# Editing a minibinder against an Arthrobacter protein

The target is a pyridoxamine 5'-phosphate oxidase family protein from Arthrobacter.

Target sequence: MTITPATTPDMPTSRTLPDTPPAIQGAYWESQSIQNTATVLTSTECWALAATQSAGRLGFFREGLLDIFPVNYFVRADHVYFRTSAGGTIATSYLEHAAFQIDQVDREARSGWTVLLNGPATRVEDPSLLTTLWGKAVDEPWAPGQRNLFFELTPSTVRGRQMGATH

Starting binder sequence: SIAEEIRREVEEAFDNGKNLEMLKSVARKYLSGASPELMRDIDDILEEFVDKGEPAQSVVDFLQVLAEAMGVI

Here is the predicted structure of the unmutated complex.
């Protein structure tokens, strides 16, 4: 999976040879879509893709360490909502500068996409919003373990890339 | 504590055949400050928990989180 930033910073460190996939024939849509290239996703495309999945990775700092935990989530109104236990590591950590990553990879097609959200995550305390979120959680096929607080991740940045074949 | 009382009463409802009316009574007892609209939403979620076979812990978590959000806990 080849991932490059959405802005134009250089990504030199792992690249000793040029990227492999120039468009040799160049003329056919299918030939270019098979090439091992990445395209930058718009914010709208990122949110649409994020809404198709139900599990992602939350990155956060805890006691000077960067931790990454899988969480189940919902997307709503350009926010990510996830549930976690009140006494657990996530709920007791510093979430001011959190990251949330979602992806889907098809190894046979050599294609996929990734979305990265950065921003604070804060505990949801509005009772009406909580009942809405709990209603969505009950509709999930599974709800294992103790997950008793909802958090809202409010992204300050949304970035994504799509790799390989687009269709 | 109120949190322990909620757990005990929810577990009692589950021991009595997942009695929905007992669960609704727990909500009315501990979340009495909820507006009529919010209480209806709570009832609907409790009904879904029972219908979907959710464990007692899911109901306890739901009611305790709401109680905390409403300042009861």
């Amino acid at each position: 999976m080849t991932i490059t930033p959405a802005t134009t910073p250089d990504m030199p460190t792992s690249r000793t040879l040029p990227d492999t996939p120039p468009a040799i024939q160049g003329a056919y849509w299918e030939s270019q879509s098979i090439q091992n290239t990445a395209t930058v996703l718009t914010s709208t495309e990122c949110w649409a893709l994020a809404a198709t999945q139900s599990a992602g990775r939350l990155g956060f700092f805890r006691e000077g360490l960067l931790d990454i935990f899988p969480v189940n989530y919902f997307v709503r109104a350009d926010h990510v909502y996830f549930r976690t236990s009140a006494g657990g590591t996530i709920a007791t950590s510093y979430l001011e500068h959190a990251a949330f990553q979602i992806d889907q990879v098809d190894r046979e097609a050599r294609s996929g996409w990734t979305v990265l959200l950065n921003g604070p995550a804060t505990r949801v305390e509005d009772p009406s919003l909580l009942t809405t979120l709990w209603g969505k959680a009950v509709d999930e096929p599974w709800a294992p373990g103790q997950r008793n607080l909802f958090f809202e991740l409010t992204p300050s940045t949304v970035r994504g890339r799509q790799m390989g074949a687009t269709h | 504590s109120i949190a322990e009382e909620i757990r005990r009463e929810v577990e009692e409802a589950f021991d009595n055949g997942k009695n929905l009316e007992m669960l609704k009574s727990v909500a009315r007892k501990y979340l009495s400050g909820a507006s009529p609209e919010l209480m209806r939403d709570i009832d609907d979620i409790l009904e879904e928990f029972v219908d979907k076979g959710e464990p007692a812990q899911s109901v306890v978590d739901f009611l305790q989180v709401l109680a905390e959000a409403m300042g009861v806990i």

Every structure and every change in binding here is predicted rather than measured.

## Trial 1: F49H

What does F49H do to the predicted strength of the complex? Nothing notable, so the starting design remains the reference, the best design so far, on which each trial builds.

The binder's Phe49, in helix 3, rests against the target's Trp134 and Val138. The smaller, more polar histidine only grazes them, and binder Ile45 loses target Gly135. A new contact between binder Glu54 and target Val138 may compensate.

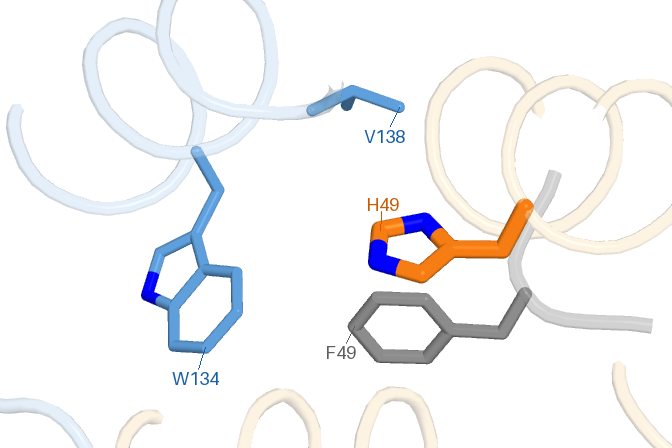
F49H beside target Trp134 and Val138, with the old side chain gray, the new one orange and target residues blue. Each close-up shows one of several predicted models, with close polar atoms joined by dashes; the text follows the consensus of the predictions, so the two can differ.

## Trial 2: F62W

Is F62W a gain, a loss or neutral for predicted binding? A loss, and the edit is dropped.

The binder's Phe62, in helix 4, lies against target Thr131 and Trp134. The tryptophan variant cannot be placed reliably, so crowding by its larger ring is only a possible explanation.

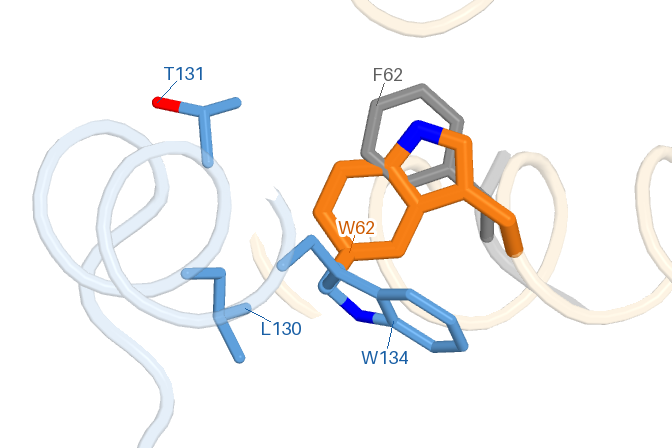
F62W with target Leu130, Thr131 and Trp134.

## Trial 3: V65I

Does V65I weaken or strengthen the modelled association? It does neither, and the reference stands.

At this helix 4 position, valine and isoleucine both touch target Leu130. Binder Ala69 gains a contact with target Pro127, but isoleucine's extra carbon finds no new partner.

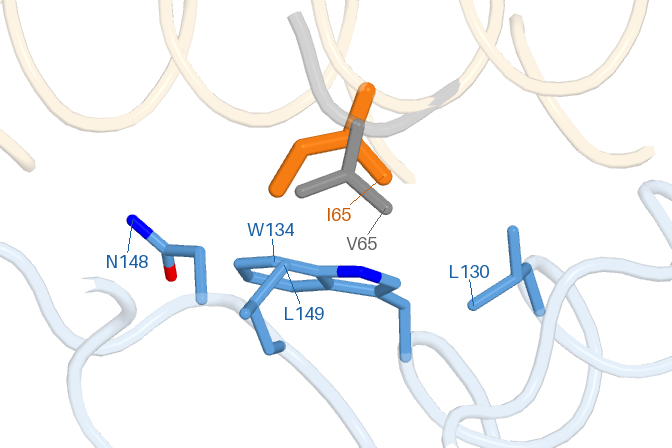
V65I with target Leu130, Trp134, Asn148 and Leu149.

## Trial 4: A69I

What is A69I expected to do to the strength of the complex? Weaken it, so alanine stays.

The binder's Ala69, in helix 4, meets Glu125 in a target loop. With isoleucine, the bound arrangement is uncertain. A bulky, branched side chain may fit poorly where a methyl group suffices.

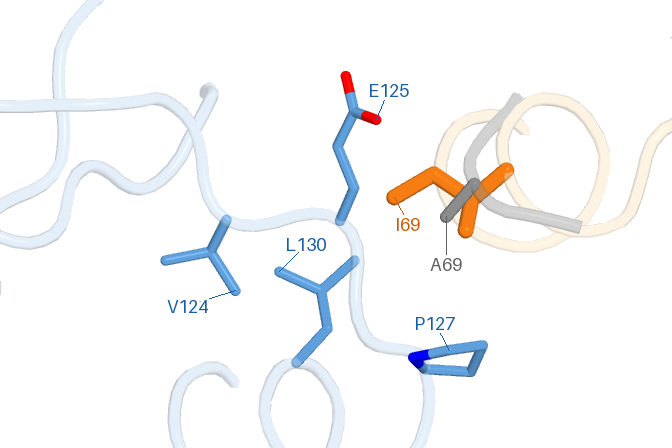
A69I with target Val124, Glu125, Pro127 and Leu130.

## Trial 5: F49M

Does F49M count as a gain, a loss or neutral for computed binding? A gain, and this variant becomes the reference.

The binder's Met49 covers target Trp134 and Val138, just as phenylalanine does, so the contacts alone do not explain the gain. A flexible, nonpolar chain may follow this surface better than a rigid ring.

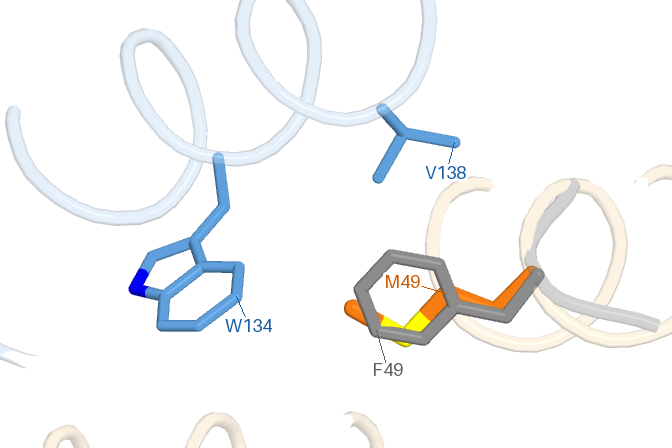
F49M with target Trp134 and Val138.

## Trial 6: V26T

Does V26T weaken or strengthen the predicted association? Neither, and the edit is not kept.

Binder position 26, in helix 2, makes no lasting contact with the target as either residue. Binder Asp61 picks up a contact with target Trp134, to no evident benefit.

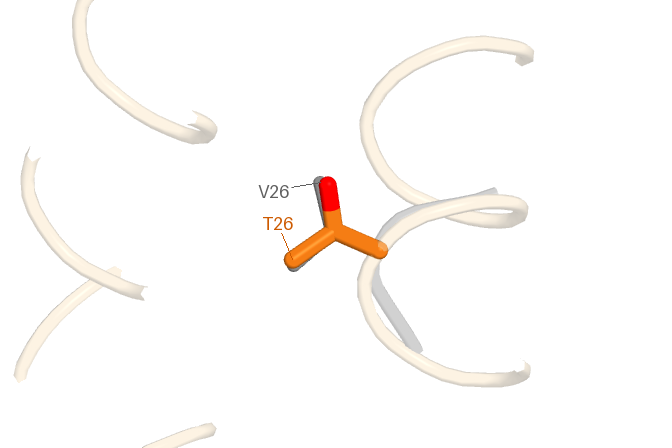
V26T, with no target residue near enough to draw.

## Trial 7: A69L

What does A69L do to the modelled strength of the complex? It weakens it, and the reference is unchanged.

In the reference, binder Ala69 only brushes target Glu125, Pro127 and Leu130. Leucine makes fuller contact with Glu125 and Leu130, while binder Phe62 gains target Thr131. More contact need not help: together with A69I, this suggests that bulky aliphatic side chains suit the position poorly.

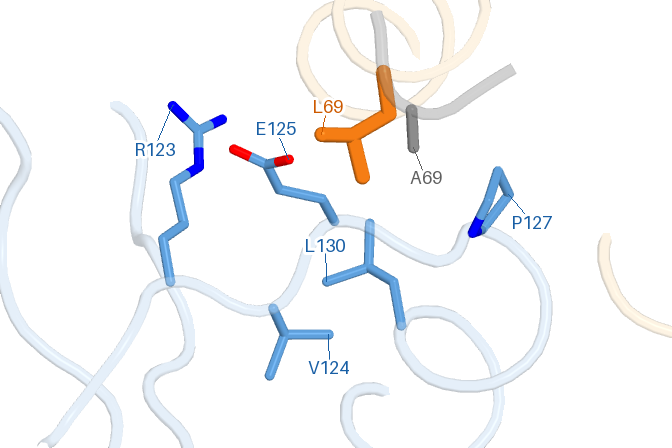
A69L with target Arg123, Val124, Glu125, Pro127 and Leu130.

## Trial 8: D41T

Is D41T a gain, a loss or neutral for expected binding? A large loss, so aspartate stays.

The binder's Asp41, in helix 3, touches target Thr131, and the variant has no dependable placement. That contact hardly explains so large an effect. Losing the charge may matter, or threonine, which branches next to the backbone, may unsettle the helix.

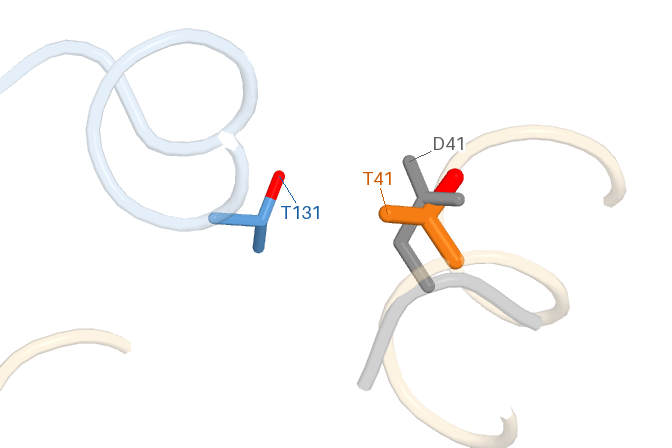
D41T with target Thr131.

## Trial 9: L66V

Does L66V weaken or strengthen the computed association? It weakens it greatly and is discarded.

The binder's Leu66, in helix 4, nestles against Pro127, Leu130 and Thr131 on the target's helical surface. The shorter valine merely skims Thr131. Binder Phe62 gains target Thr131 and binder Ala69 gains target Pro127, but these apparently cannot replace leucine's reach.

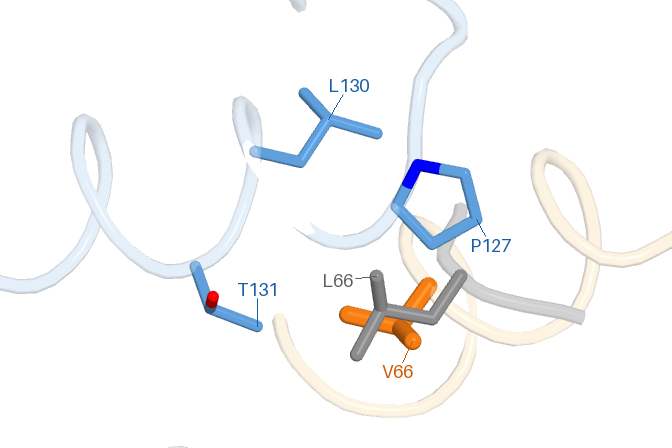
L66V with target Pro127, Leu130 and Thr131.

## Trial 10: I45V

What does I45V do to the predicted strength of the complex? It strengthens it, and joins F49M in the reference.

The binder's Ile45, in helix 3, contacts target Thr131 and Gly135, and the smaller valine also meets Trp134. Binder Leu38, Gln57 and Asp61 gain target Ser128, Gly145 and Trp134 respectively, while binder Leu66 loses Thr131. Trimming a carbon may let the binder's helices settle more snugly.

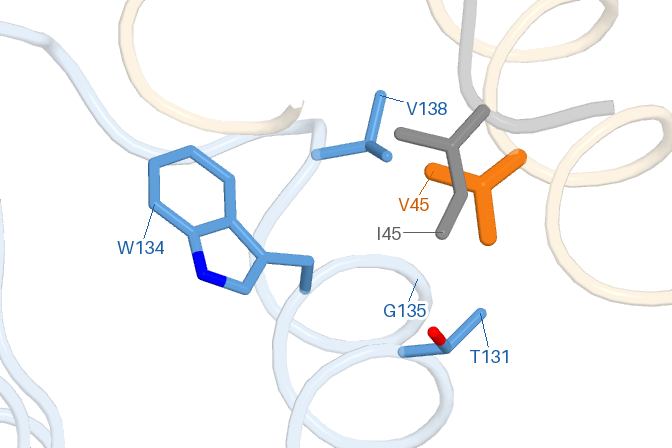
I45V with target Thr131, Trp134, Gly135 and Val138.

## Trial 11: L66K

Does L66K count as a gain, a loss or neutral for modelled binding? A large loss, so leucine stays.

The binder's Leu66 now sits against target Pro127 and Leu130. How the lysine variant would dock is unclear, but putting a charge on this nonpolar patch is probably costly.

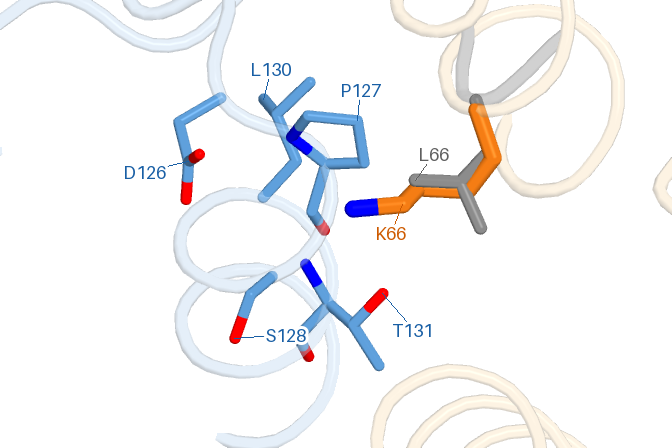
L66K laid onto the earlier design's pose, near target Pro127, Leu130 and Thr131.

## Trial 12: F62W

Does F62W, made on the current reference, weaken or strengthen the predicted association? It weakens it sharply and is again dropped.

The binder's Trp62 keeps phenylalanine's partners, target Thr131 and Trp134, but neighbouring binder Asp61 loses Trp134. With losses in both backgrounds, the larger ring seems to disturb the fit.

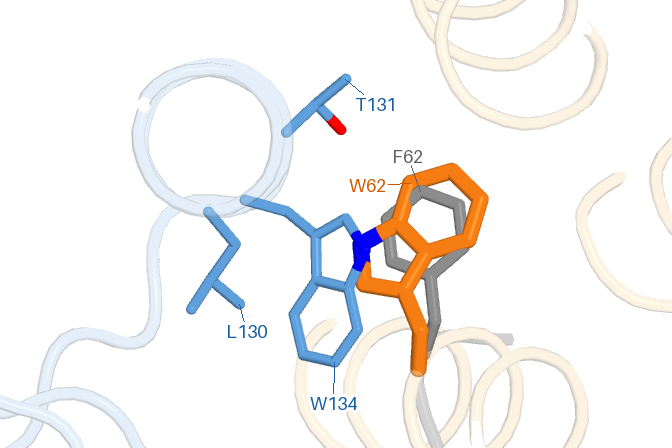
F62W with target Leu130, Thr131 and Trp134.

## Trial 13: E54F

What does E54F do to the computed strength of the complex? Nothing notable, and glutamate stays.

Glu54, in a binder loop, touches target Val138. Phenylalanine also reaches target Trp142, while binder Asp61 loses target Trp134. These changes may offset each other.

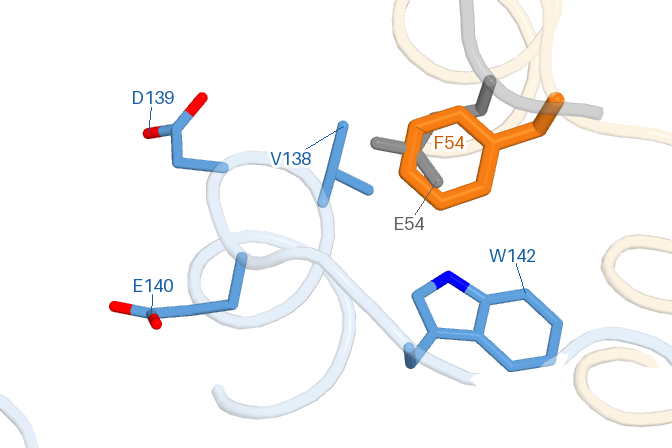
E54F with target Val138, Asp139, Glu140 and Trp142.

## Trial 14: V65H

Is V65H a gain, a loss or neutral for predicted binding? A gain, and the reference becomes I45V/F49M/V65H.

The binder's Val65 contacts target Leu130 and Arg147. Histidine keeps Leu130, gives up Arg147 and adds target Trp134 and Phe150. It also forms hydrogen bonds to Trp134 and the backbone of target Asn148. A ring that can both pack and hydrogen-bond probably offers what valine and isoleucine lack.

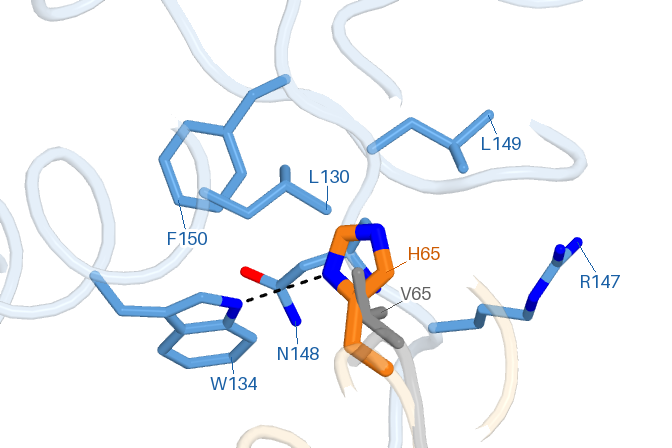
V65H with target Leu130, Trp134, Arg147, Asn148 and Phe150.

## Trial 15: N19D

Does N19D weaken or strengthen the modelled association? Neither, so the reference holds.

Neither residue at this binder loop position touches the target consistently, which may be why the added charge matters little. Binder Leu38 loses target Thr131 at no apparent cost.

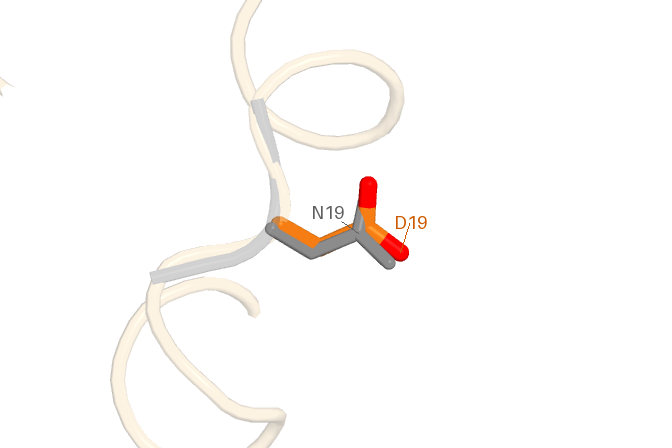
N19D, with no target residue near enough to draw.

## Trial 16: D61N

What does D61N do to the expected strength of the complex? Nothing notable, and it is not carried forward.

The binder's Asp61, in helix 4, leans on target Trp134. Asparagine keeps that contact, adds target Arg147 and hydrogen-bonds to the backbone of target Gly145 and Gln146. However, binder Glu68 loses its salt bridge to target Arg123, perhaps cancelling any benefit.

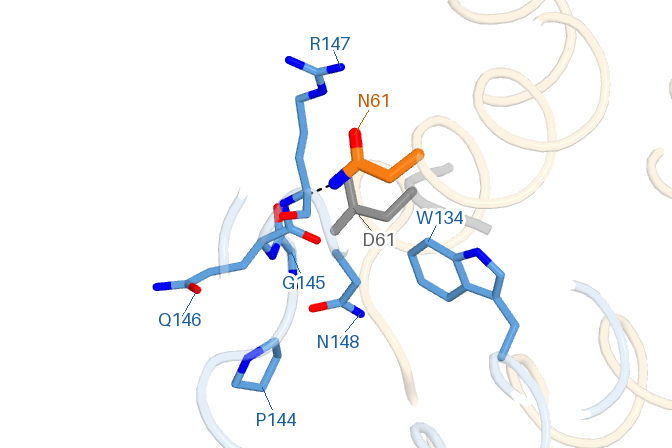
D61N with target Trp134, Gly145, Gln146 and Arg147.

## Trial 17: L66Y

Does L66Y count as a gain, a loss or neutral for computed binding? A large loss, and leucine remains.

The binder's Leu66 fits against target Pro127 and Leu130, whereas the tyrosine variant yields no trustworthy arrangement. Alongside valine and lysine, this suggests that the site needs both leucine's shape and its nonpolar character.

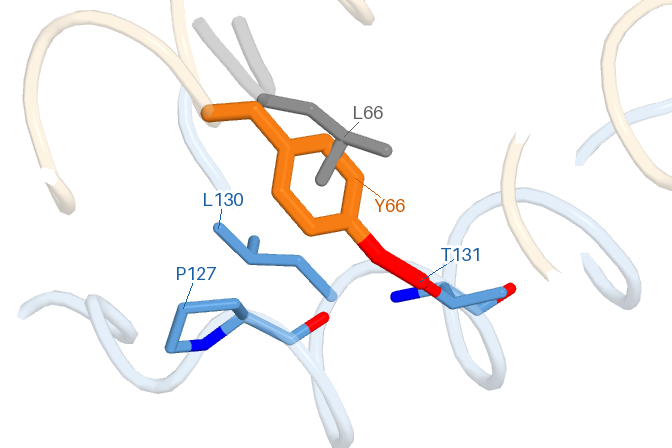
L66Y with target Pro127, Leu130 and Thr131.

## The final design

The best design overall is I45V/F49M/V65H. It is predicted to bind far better than the start, and its interface is modelled with confidence.

Final binder sequence: SIAEEIRREVEEAFDNGKNLEMLKSVARKYLSGASPELMRDIDDVLEEMVDKGEPAQSVVDFLQHLAEAMGVI

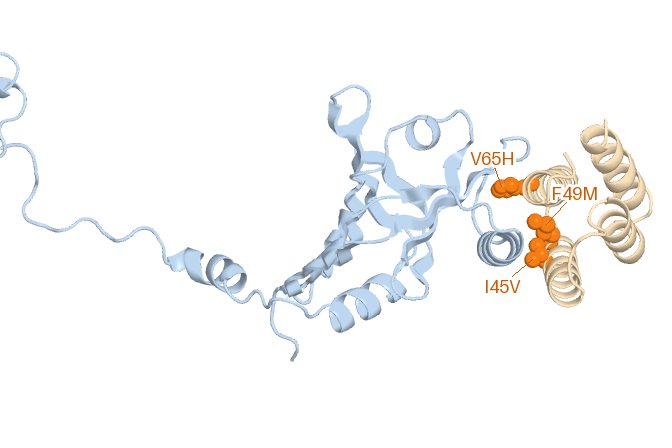
The final complex, with the target pale blue, the binder pale orange and side chains that differ from the start as orange spheres.

## What this target wants from a binder

The predictions favor a binder whose helices 3 and 4 cover the target's largely nonpolar surface of Pro127, Leu130, Thr131, Trp134 and Val138. On binder helix 3, they prefer a compact valine at 45 and a flexible methionine at 49. On helix 4, they prefer phenylalanine at 62, leucine at 66 and a histidine at 65 that combines packing with hydrogen bonds.

Around this core, binder Leu38 and Met70 touch target Pro127. Binder Lys52 forms a salt bridge with target Asp139, as binder Glu68 does with target Arg123 and Arg147, though no trial edits these binder positions.

The predictions argue against replacing binder Leu66 with a shorter, charged or aromatic residue, enlarging Phe62 to tryptophan, putting leucine or isoleucine at 69, or exchanging Asp41 for threonine. Extra contacts from binder positions 54 and 61 make little difference, so the predictions appear to favor a close fit in the core over simply touching more of the target.